# Mutating an antibody against a Nocardia glyoxalase-like domain

The target, a glyoxalase-like domain from Nocardia africana: MQVLRTYARVYTSNLETTTAALTAATGVRVGMQFDMPNGLRLASIGQILIVAGDDTILAPYRATQATVIVDDLDQFHAALLTSGADIVREPQTVPTGRNLTARLTPEVQIEYVEWDKAQWQRINAAAPSAD

The starting antibody Fv: VH: QVQLQQPGAELVQPGTSVRLSCKASGYNYTYSFIHWVKQRPGQGLEWIGEILPYVGGTNYNEKFKTKATLTVDKSSSTAYMQLSSLTSEDSAVYYCTREDLFSFGNDYWGQGTLVTVSA VL: DIQMTQSPASLSASVGETVTITCRASGNINAYYAWYQQKQGKSPQLLVYNTGYLEDGVPSRFSGSESGTQYSLKINSLQPEDFGSYYCQHSKGTLSTFGSGTKLELK

Folding the sequences together gives this model.
């Protein structure tokens, strides 16, 4: 049971402006980009996950503060249930693999993702680790 | 329609400077990189550097860090490259080219400016 | 500093043949690569972008692939318009580099 990466989520109504600002501020290029059928647009800059949409589209997602990539979602699901966490969104298949969302406390809500292994290996193969 | 317009030629004297222009149209200039690329006659493509118009942030190939200076004028959607202390080694075609913020690859290219450095 | 080896430097082939051009990078690079075609006296044109996607208008006989640090452009069933020069491109961090080029000539 291992956390592979954590993304801090950033919500915005303007993907282009936010992405350009973060790229300029960090020198880091977009790592991944997805457009969702419901109108959400997602992009990463390093370990920041930009979640873009209008207020109506964003409303159900704003409570989620981080996205945690894990090696085995079923193990994390079981551990969350044992700890008494509230499973806000049950495990489900999504284009990137499988996810769930849990509320650990009234103020803390986290998305857990088991990424499709081939996609994940591709995302990790790109960048050198030396800063 | 995306276009990058460059002057066709510049004839310059050794030891002087020249400023090359690249006028962009047909897209949102602020959120795409402009790259500059050198090609000497019969030679390959050599990356000089890039600029993101949003704040004017630049990255350079170390080889060109003291030779080239990249700037933008967002109000006219024009990118500039100044080449300083010109020598015969600077005689080449210089391209400006666009890279989208979200996709890797230079999808639109200017026609290039032929710089000829002669006494 | 990015080091790349593009091979072959020149290639003679006949219409209808299948050819492969390769580009090998030194060490770790970003996952993304691109391929360009340049015809005599013209600007380069993007063929393959962003992990092997074909640019709009590029014939399906072109394909990009990767294996480790090796990147390949395959051209199935060469056509007369495919002769010219080809360049790979990749990046590491904020730096970008083009390969040395491959001149594809009619045999």
């Amino acid at each position: 049971m291992q956390v592979l990466r954590t993304y801090a989520r950033v919500y915005t109504s303007n993907l282009e402006t936010t992405t350009a600002a973060l790229t300029a501020a960090t020198g880091v290029r977009v790592g991944m980009q997805f457009d969702m059928p419901n109108g959400l647009r997602l992009a990463s800059i390093g370990q920041i996950l930009i979640v873009a949409g209008d207020d109506t589209i964003l409303a159900p997602y704003r409570a989620t503060q981080a996205t945690v990539i894990v090696d085995d979602l079923d193990q994390f699901h079981a551990a969350l249930l044992t700890s008494g966490a509230d499973i806000v969104r049950e495990p489900q298949t999504v284009p990137t693999g499988r996810n769930l969302t849990a509320r650990l406390t009234p103020e803390v809500q986290i998305e857990y993702v088991e990424w499709d292994k081939a996609q994940w290996q591709r995302i990790n193969a790109a960048a050198p680790s030396a800063d | 329609q995306v276009q990058l317009q460059q002057p066709g030629a510049e004839l310059v004297q050794p030891g002087t400077s020249v400023r090359l222009s690249c006028k962009a149209s047909g897209y949102n200039y602020t959120y795409s990189f402009i790259h500059w690329v050198k090609q000497r006659p019969g030679q390959g493509l050599e990356w000089i550097g890039e600029i993101l118009p949003y704040v004017g942030g630049t990255n350079y190939n170390e080889k060109f860090k003291t030779k080239a200076t990249l700037t933008v004028d967002k109000s006219s959607s024009t990118a500039y490259m100044q080449l300083s202390s010109l020598t015969s080694e600077d005689s080449a075609v210089y391209y400006c080219t666009r890279e989208d913020l979200f996709s890797f690859g230079n999808d639109y290219w200017g026609q290039g400016t032929l710089v000829t450095v002669s006494a | 500093d990015i080091q790349m080896t593009q091979s072959p430097a020149s290639l003679s082939a006949s219409v209808g043949e299948t050819v492969t051009i390769t580009c090998r990078a030194s060490g770790n690079i970003n996952a993304y690569y691109a391929w360009y075609q340049q015809k005599q006296g013209k600007s380069p044109q993007l063929l393959v972008y962003n992990t092997g996607y074909l640019e709009d208008g590029v014939p399906s006989r072109f394909s990009g692939s990767e294996s480790g640090t090796q990147y390949s452009l395959k051209i199935n069933s060469l056509q007369p318009e495919d002769f010219g020069s080809y360049y790979c491109q990749h990046s590491k961090g904020t730096l970008s580099t083009f390969g040395s080029g491959t001149k594809l000539e009619l045999k």

The site on the target includes a helix bearing E16, T17, T19 and A20, a loop around R29, and a C-terminal stretch near R122 and A126. Antibody residues are marked heavy-chain or light-chain and numbered sequentially along each chain. All structures and binding outcomes here are computed predictions, not measurements.

## Step 1: heavy-chain F33R/L52D/F102Y

Problem: Heavy-chain F33 rests on target R29, heavy-chain L52 on target A20, and heavy-chain F102 on target L15, E16, T19, V30 and Q33. Which way does binding move with F33R/L52D/F102Y?

Solution: Downward; predicted binding deteriorates, so the starting design stays. No reliable pose emerges, but arginine beside target R29 and aspartate against an alanine both look unfavorable.

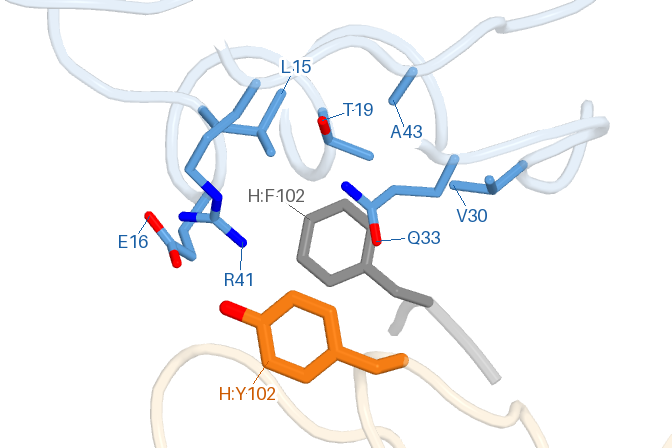
Heavy-chain F102Y overlaid on the earlier pose, with the old side chain gray, the new one orange, and target residues including L15, T19 and Q33 blue. Dashes in these pictures mark polar contacts in a single prediction; the description keeps to bonds found in a majority of the models.

## Step 2: light-chain Y32R/G93N

Problem: Light-chain Y32 hydrogen-bonds to the backbone of target G31, while light-chain G93 has no stable contact. Does Y32R/G93N strengthen, weaken or preserve binding?

Solution: It strengthens binding, by this estimate, and both mutations carry forward. Light-chain R32 lies against target R29 despite their like charges, and light-chain N93 finds no lasting partner. These contacts do not explain the gain.

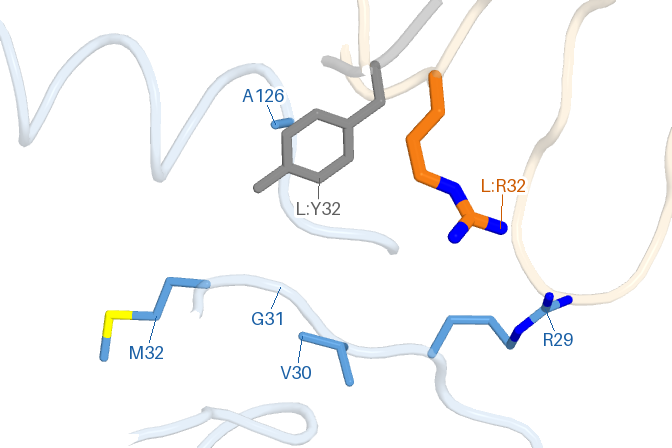
Light-chain Y32R with target R29, V30 and G31.

## Step 3: heavy-chain F33D/F102E, light-chain R32K

Problem: Heavy-chain F33 and light-chain R32 both touch target R29, and heavy-chain F102 covers the patch around target L15. Would this variant bind better or worse than the best design so far?

Solution: Far worse, by prediction, and it is set aside. Its placement is uncertain, but glutamate probably suits that partly nonpolar patch poorly.

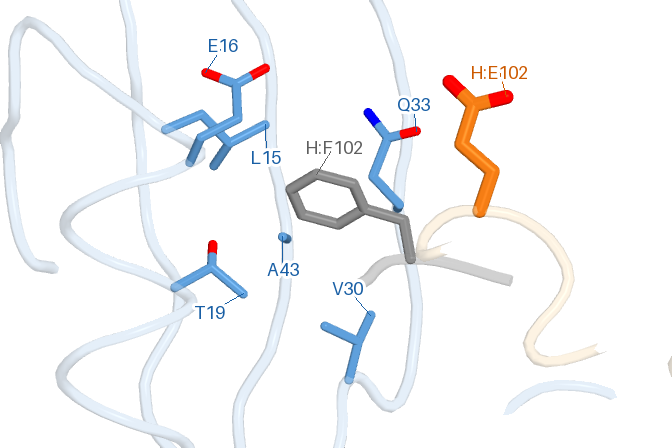
Heavy-chain F102E overlaid on the earlier pose, with target L15, E16 and V30.

## Step 4: heavy-chain F33E, light-chain N30Y

Problem: Heavy-chain F33 meets target R29, and light-chain N30 grazes target N124 through A127. Is binding preserved, improved or reduced after these mutations?

Solution: Greatly reduced in the prediction, with no dependable pose. An acid near arginine sounds attractive, but may not replace the ring's broad contact. The added tyrosine could also be responsible.

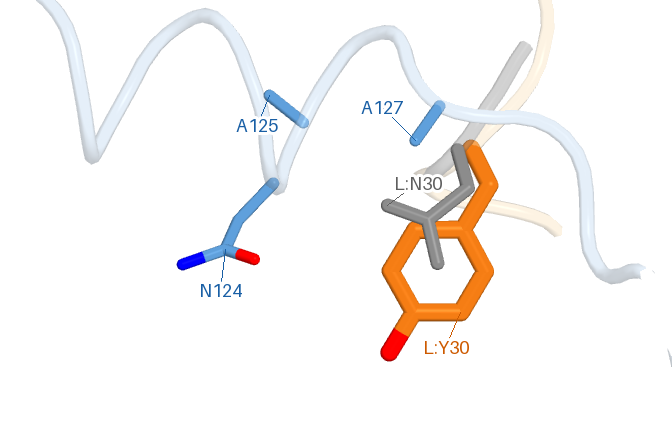
Light-chain N30Y overlaid on the earlier pose, with target N124, A125 and A127.

## Step 5: heavy-chain Y54F/E99Q, light-chain N93I

Problem: Heavy-chain Y54 covers target T17, A20 and A21, heavy-chain E99 forms a salt bridge with target R29, and light-chain N93 has no regular partner. Is binding gained or reduced?

Solution: Predicted binding is sharply reduced, and the new contacts are unclear. Neutralizing the salt bridge is a plausible cause, though that mutation is not tested alone.

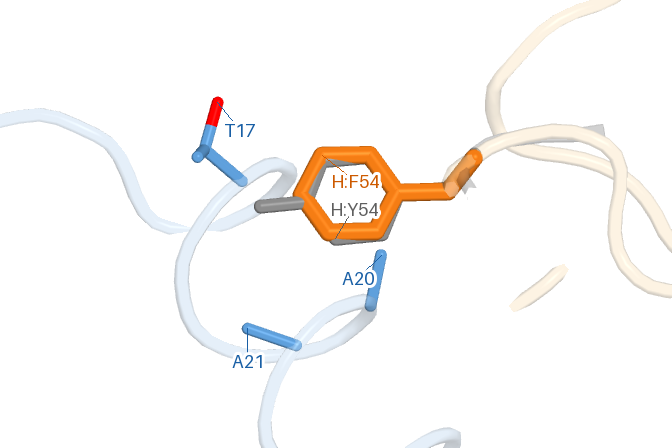
Heavy-chain Y54F with target T17, A20 and A21.

## Step 6: heavy-chain F33W/L101F, light-chain T94E

Problem: Heavy-chain F33 touches target R29, heavy-chain L101 sits on target E16, T19 and A20, and light-chain T94 meets target G27. In which direction does binding change?

Solution: Steeply downward, as computed. There is no trustworthy pose to inspect, but the larger rings may crowd the target's helix and loop.

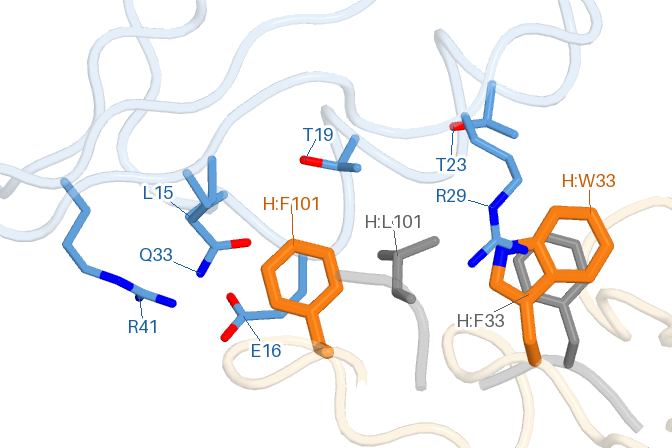
Heavy-chain F33W/L101F with target E16, T19, T23 and R29.

## Step 7: heavy-chain Y54S/L101F, light-chain T94R

Problem: Heavy-chain Y54 and L101 press on the helix around target A20, while light-chain T94 touches target G27. Is binding likely to strengthen, weaken or hold?

Solution: It weakens greatly, by this estimate, leaving the geometry unresolved. Serine gives up an aromatic surface, and phenylalanine may fit poorly where branched leucine sits.

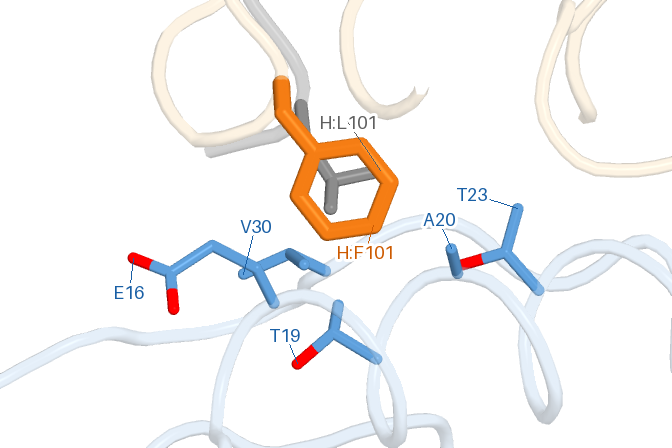
Heavy-chain L101F overlaid on the earlier pose, with target E16, T19 and A20.

## Step 8: heavy-chain L101N, light-chain N93M/T94H

Problem: Heavy-chain L101 contacts the target helix. Light-chain N93 has no stable contact, and neighboring T94 meets target G27. Would this variant bind better or worse?

Solution: Much worse; expected binding drops and no clear pose forms. Burying polar asparagine against target A20 may be costly, although the light-chain mutations could contribute.

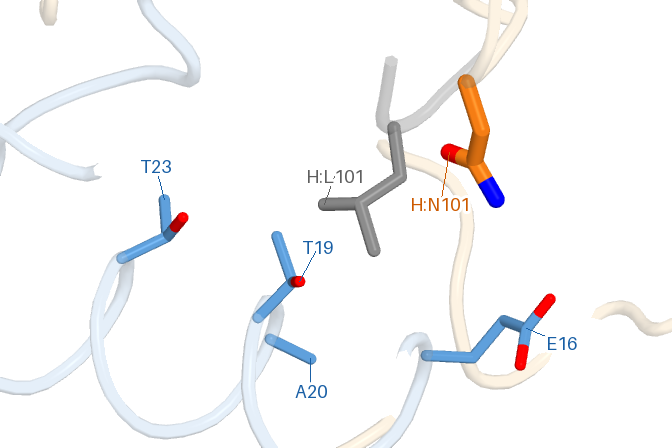
Heavy-chain L101N overlaid on the earlier pose, with target T19, A20 and T23.

## Step 9: heavy-chain Y31R/E99W, light-chain N30V

Problem: Heavy-chain Y31 lies on target E16, T17 and A20, hydrogen-bonding to T17. Heavy-chain E99 pairs with target R29, and light-chain N30 brushes the target's C-terminal stretch. Is binding preserved, improved or reduced?

Solution: Heavily reduced, as modelled, with placement uncertain. Tryptophan cannot keep the salt bridge, and arginine may fit the helix less well than tyrosine.

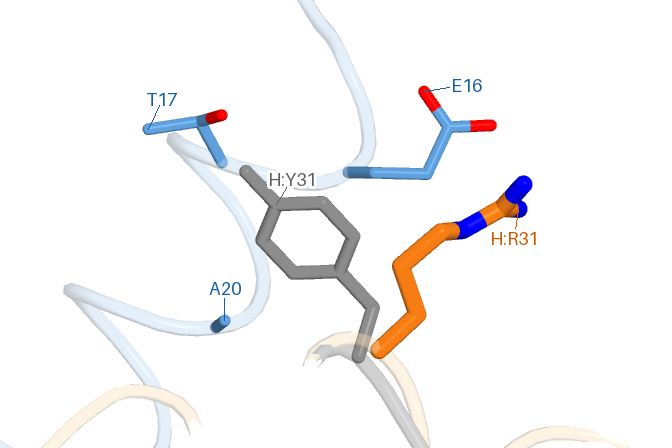
Heavy-chain Y31R overlaid on the earlier pose, with target E16, T17 and A20.

## Step 10: heavy-chain L101T, light-chain I29W

Problem: Heavy-chain L101 rests on target E16, T19 and A20, while light-chain I29 only skims target A125. Is binding gained or reduced?

Solution: Computed binding is greatly reduced, without a reliable pose. Threonine may cover too little of the helix, or bulky tryptophan may distort CDR-L1. The step 2 design remains the best design so far.

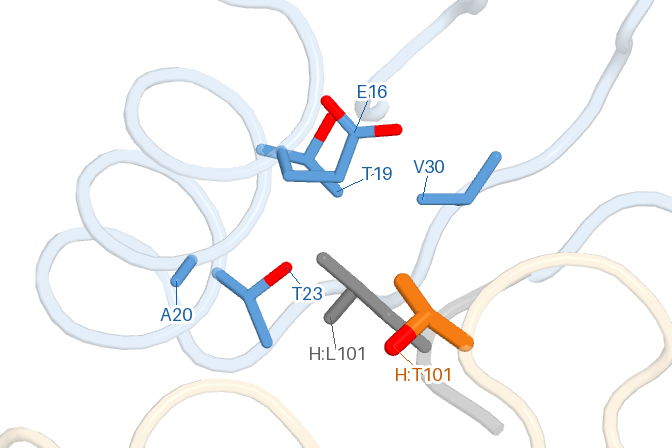
Heavy-chain L101T with target E16, T19 and A20.

## Step 11: heavy-chain E50M/Y54F, light-chain K92G

Problem: Heavy-chain E50 forms a salt bridge with target R29, heavy-chain Y54 covers target T17, A20 and A21, and light-chain K92 has no lasting contact. Which way does binding move?

Solution: Upward; predicted binding improves, and all three mutations are kept. Heavy-chain F54 retains the helix contacts, heavy-chain M50 has no stable partner, and light-chain G92 grazes target R29.

In the heavy chain, D100 and S103 gain backbone hydrogen bonds to target R29 and F104 settles against it, while F102 leaves target V30. Light-chain R32 no longer crowds target R29 with its like charge. This rearrangement plausibly outweighs the lost salt bridge, but no single mutation can be credited.

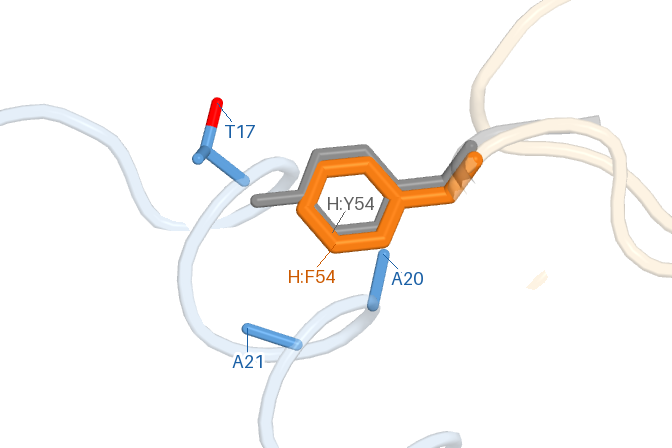
Heavy-chain Y54F with target T17, A20 and A21.

## Step 12: heavy-chain F54L, light-chain R32V

Problem: Heavy-chain F54 lies on target T17, A20 and A21, and light-chain R32 now hydrogen-bonds to the backbone of target V30. Do these mutations strengthen, weaken or preserve binding?

Solution: They weaken it severely, by this estimate, and the pose is unresolved. Leucine lacks the flat ring and valine's side chain cannot hydrogen-bond, so either loss could matter.

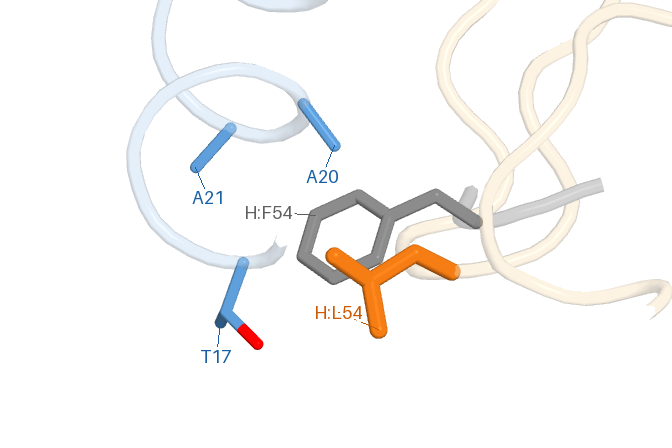
Heavy-chain F54L with target T17, A20 and A21.

## Step 13: light-chain N28Y/A31I

Problem: Light-chain N28 touches target A126, while light-chain A31 now has no consistent contact. Would N28Y/A31I bind better or worse than the best design so far?

Solution: Far worse, by prediction. Light-chain Y28 meets target A125, and light-chain I31 brushes target G31. Heavy-chain M50, L52 and V55 gain contacts with target R29, T23 and A24 respectively, but heavy-chain D100, S103 and F104 all release R29. The antibody seems to shift at the expense of its CDR-H3 grip.

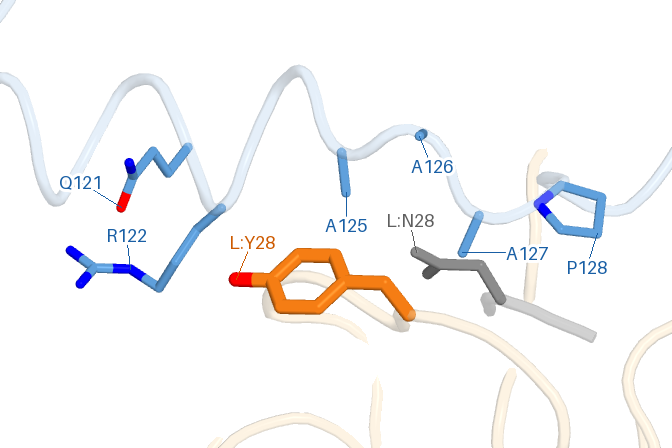
Light-chain N28Y with target A125, A126 and A127.

## Step 14: heavy-chain N28H/F33W

Problem: Heavy-chain N28 has no stable contact, and heavy-chain F33 leans on target R29. Is binding preserved, improved or reduced following N28H/F33W?

Solution: Greatly reduced, as computed, with no dependable pose. Tryptophan may be too large beside target R29, although histidine could also disturb CDR-H1.

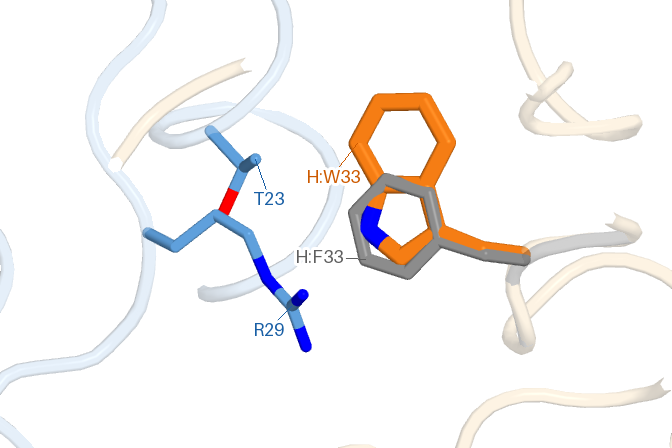
Heavy-chain F33W overlaid on the earlier pose, with target T23 and R29.

## Step 15: heavy-chain Y31F/G57R, light-chain N28Y

Problem: Heavy-chain Y31 lies on the helix and hydrogen-bonds to target T17, heavy-chain G57 has no regular partner, and light-chain N28 touches target A126. Is binding gained or reduced?

Solution: Reduced in the prediction, so the step 11 design stays. Heavy-chain F31 keeps the packing but loses the hydrogen bond. Heavy-chain R57 touches target A24 and bonds to its backbone, and light-chain Y28 meets target A125. Heavy-chain L52 reaches target T23, and heavy-chain F102 replaces F104 against target V30. The missing hydroxyl may cost more than these additions return.

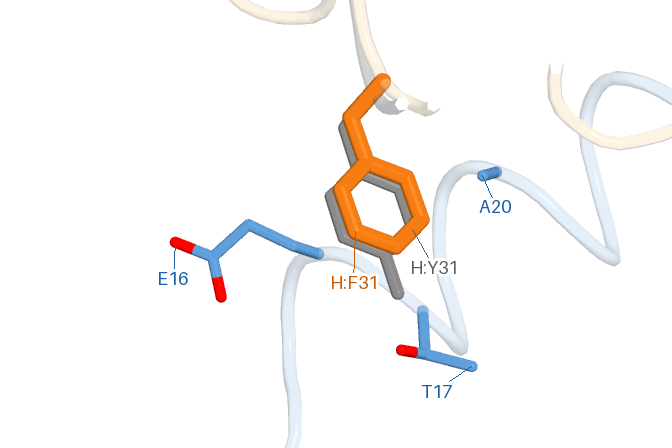
Heavy-chain Y31F with target E16, T17 and A20.

## Step 16: light-chain N28Y/G52D/T94R

Problem: Light-chain N28 touches target A126, light-chain G52 has no lasting contact, and light-chain T94 now only grazes target G27. In which direction does binding change?

Solution: Upward; modelled binding improves, and the mutations are kept. Light-chain Y28 lies on target A125 and A127, with a backbone-to-backbone hydrogen bond to A127. Light-chain D52 forms a salt bridge with target R122. Light-chain R94 hydrogen-bonds to the backbone of target T26 and contacts target G27 and D131.

The broader light-chain contact probably explains the gain. N28Y and T94R also occur in losing variants, so their value may depend on the surrounding residues.

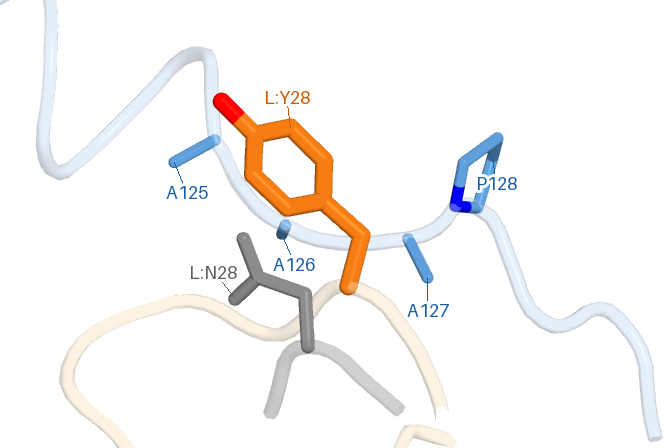
Light-chain N28Y with target A125, A126, A127 and P128.

## The resulting design

The best design overall combines heavy-chain E50M/Y54F with light-chain N28Y/Y32R/G52D/K92G/G93N/T94R. It is predicted to bind far better than the start, with a confidently modelled interface.

Its sequence: VH: QVQLQQPGAELVQPGTSVRLSCKASGYNYTYSFIHWVKQRPGQGLEWIGMILPFVGGTNYNEKFKTKATLTVDKSSSTAYMQLSSLTSEDSAVYYCTREDLFSFGNDYWGQGTLVTVSA VL: DIQMTQSPASLSASVGETVTITCRASGYINARYAWYQQKQGKSPQLLVYNTDYLEDGVPSRFSGSESGTQYSLKINSLQPEDFGSYYCQHSGNRLSTFGSGTKLELK

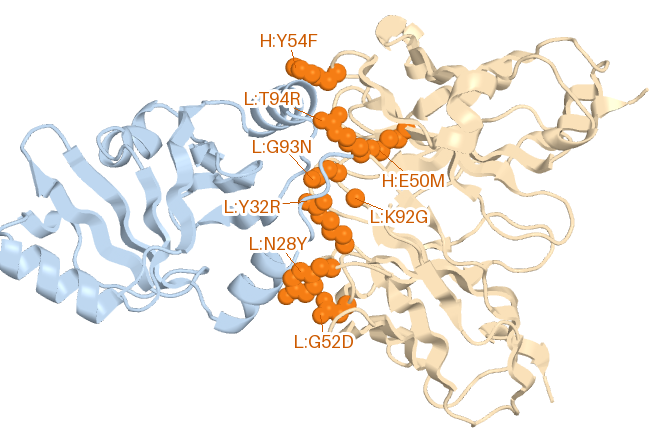
The final complex, with the target pale blue, the antibody pale orange, and side chains that differ from the start as orange spheres.

## What does this target want from a binder?

On the helix around target A20, the predictions favor aromatic and aliphatic side chains: heavy-chain Y31 with its hydroxyl, rings at heavy-chain 54 and 102, and leucines at heavy-chain 52 and 101.

Around target R29, they favor an acid at heavy-chain 99, phenylalanines at heavy-chain 33 and 104, and backbone hydrogen bonds from CDR-H3. The acid at heavy-chain 50 is dispensable, at least alongside its accompanying mutations. Light-chain R32, N93 and R94 supply hydrogen bonds to the nearby target backbone. Toward the target's C-terminus, the favored design pairs light-chain D52 and E66 with target R122 and lays light-chain Y28 on target A125 and A127.

The predictions argue against putting small or charged residues on the helix, or loosening the hold on target R29. Every variant that changes heavy-chain Y31, F33, E99, L101 or F102 fares worse, though always with other mutations present, so these preferences remain inferences.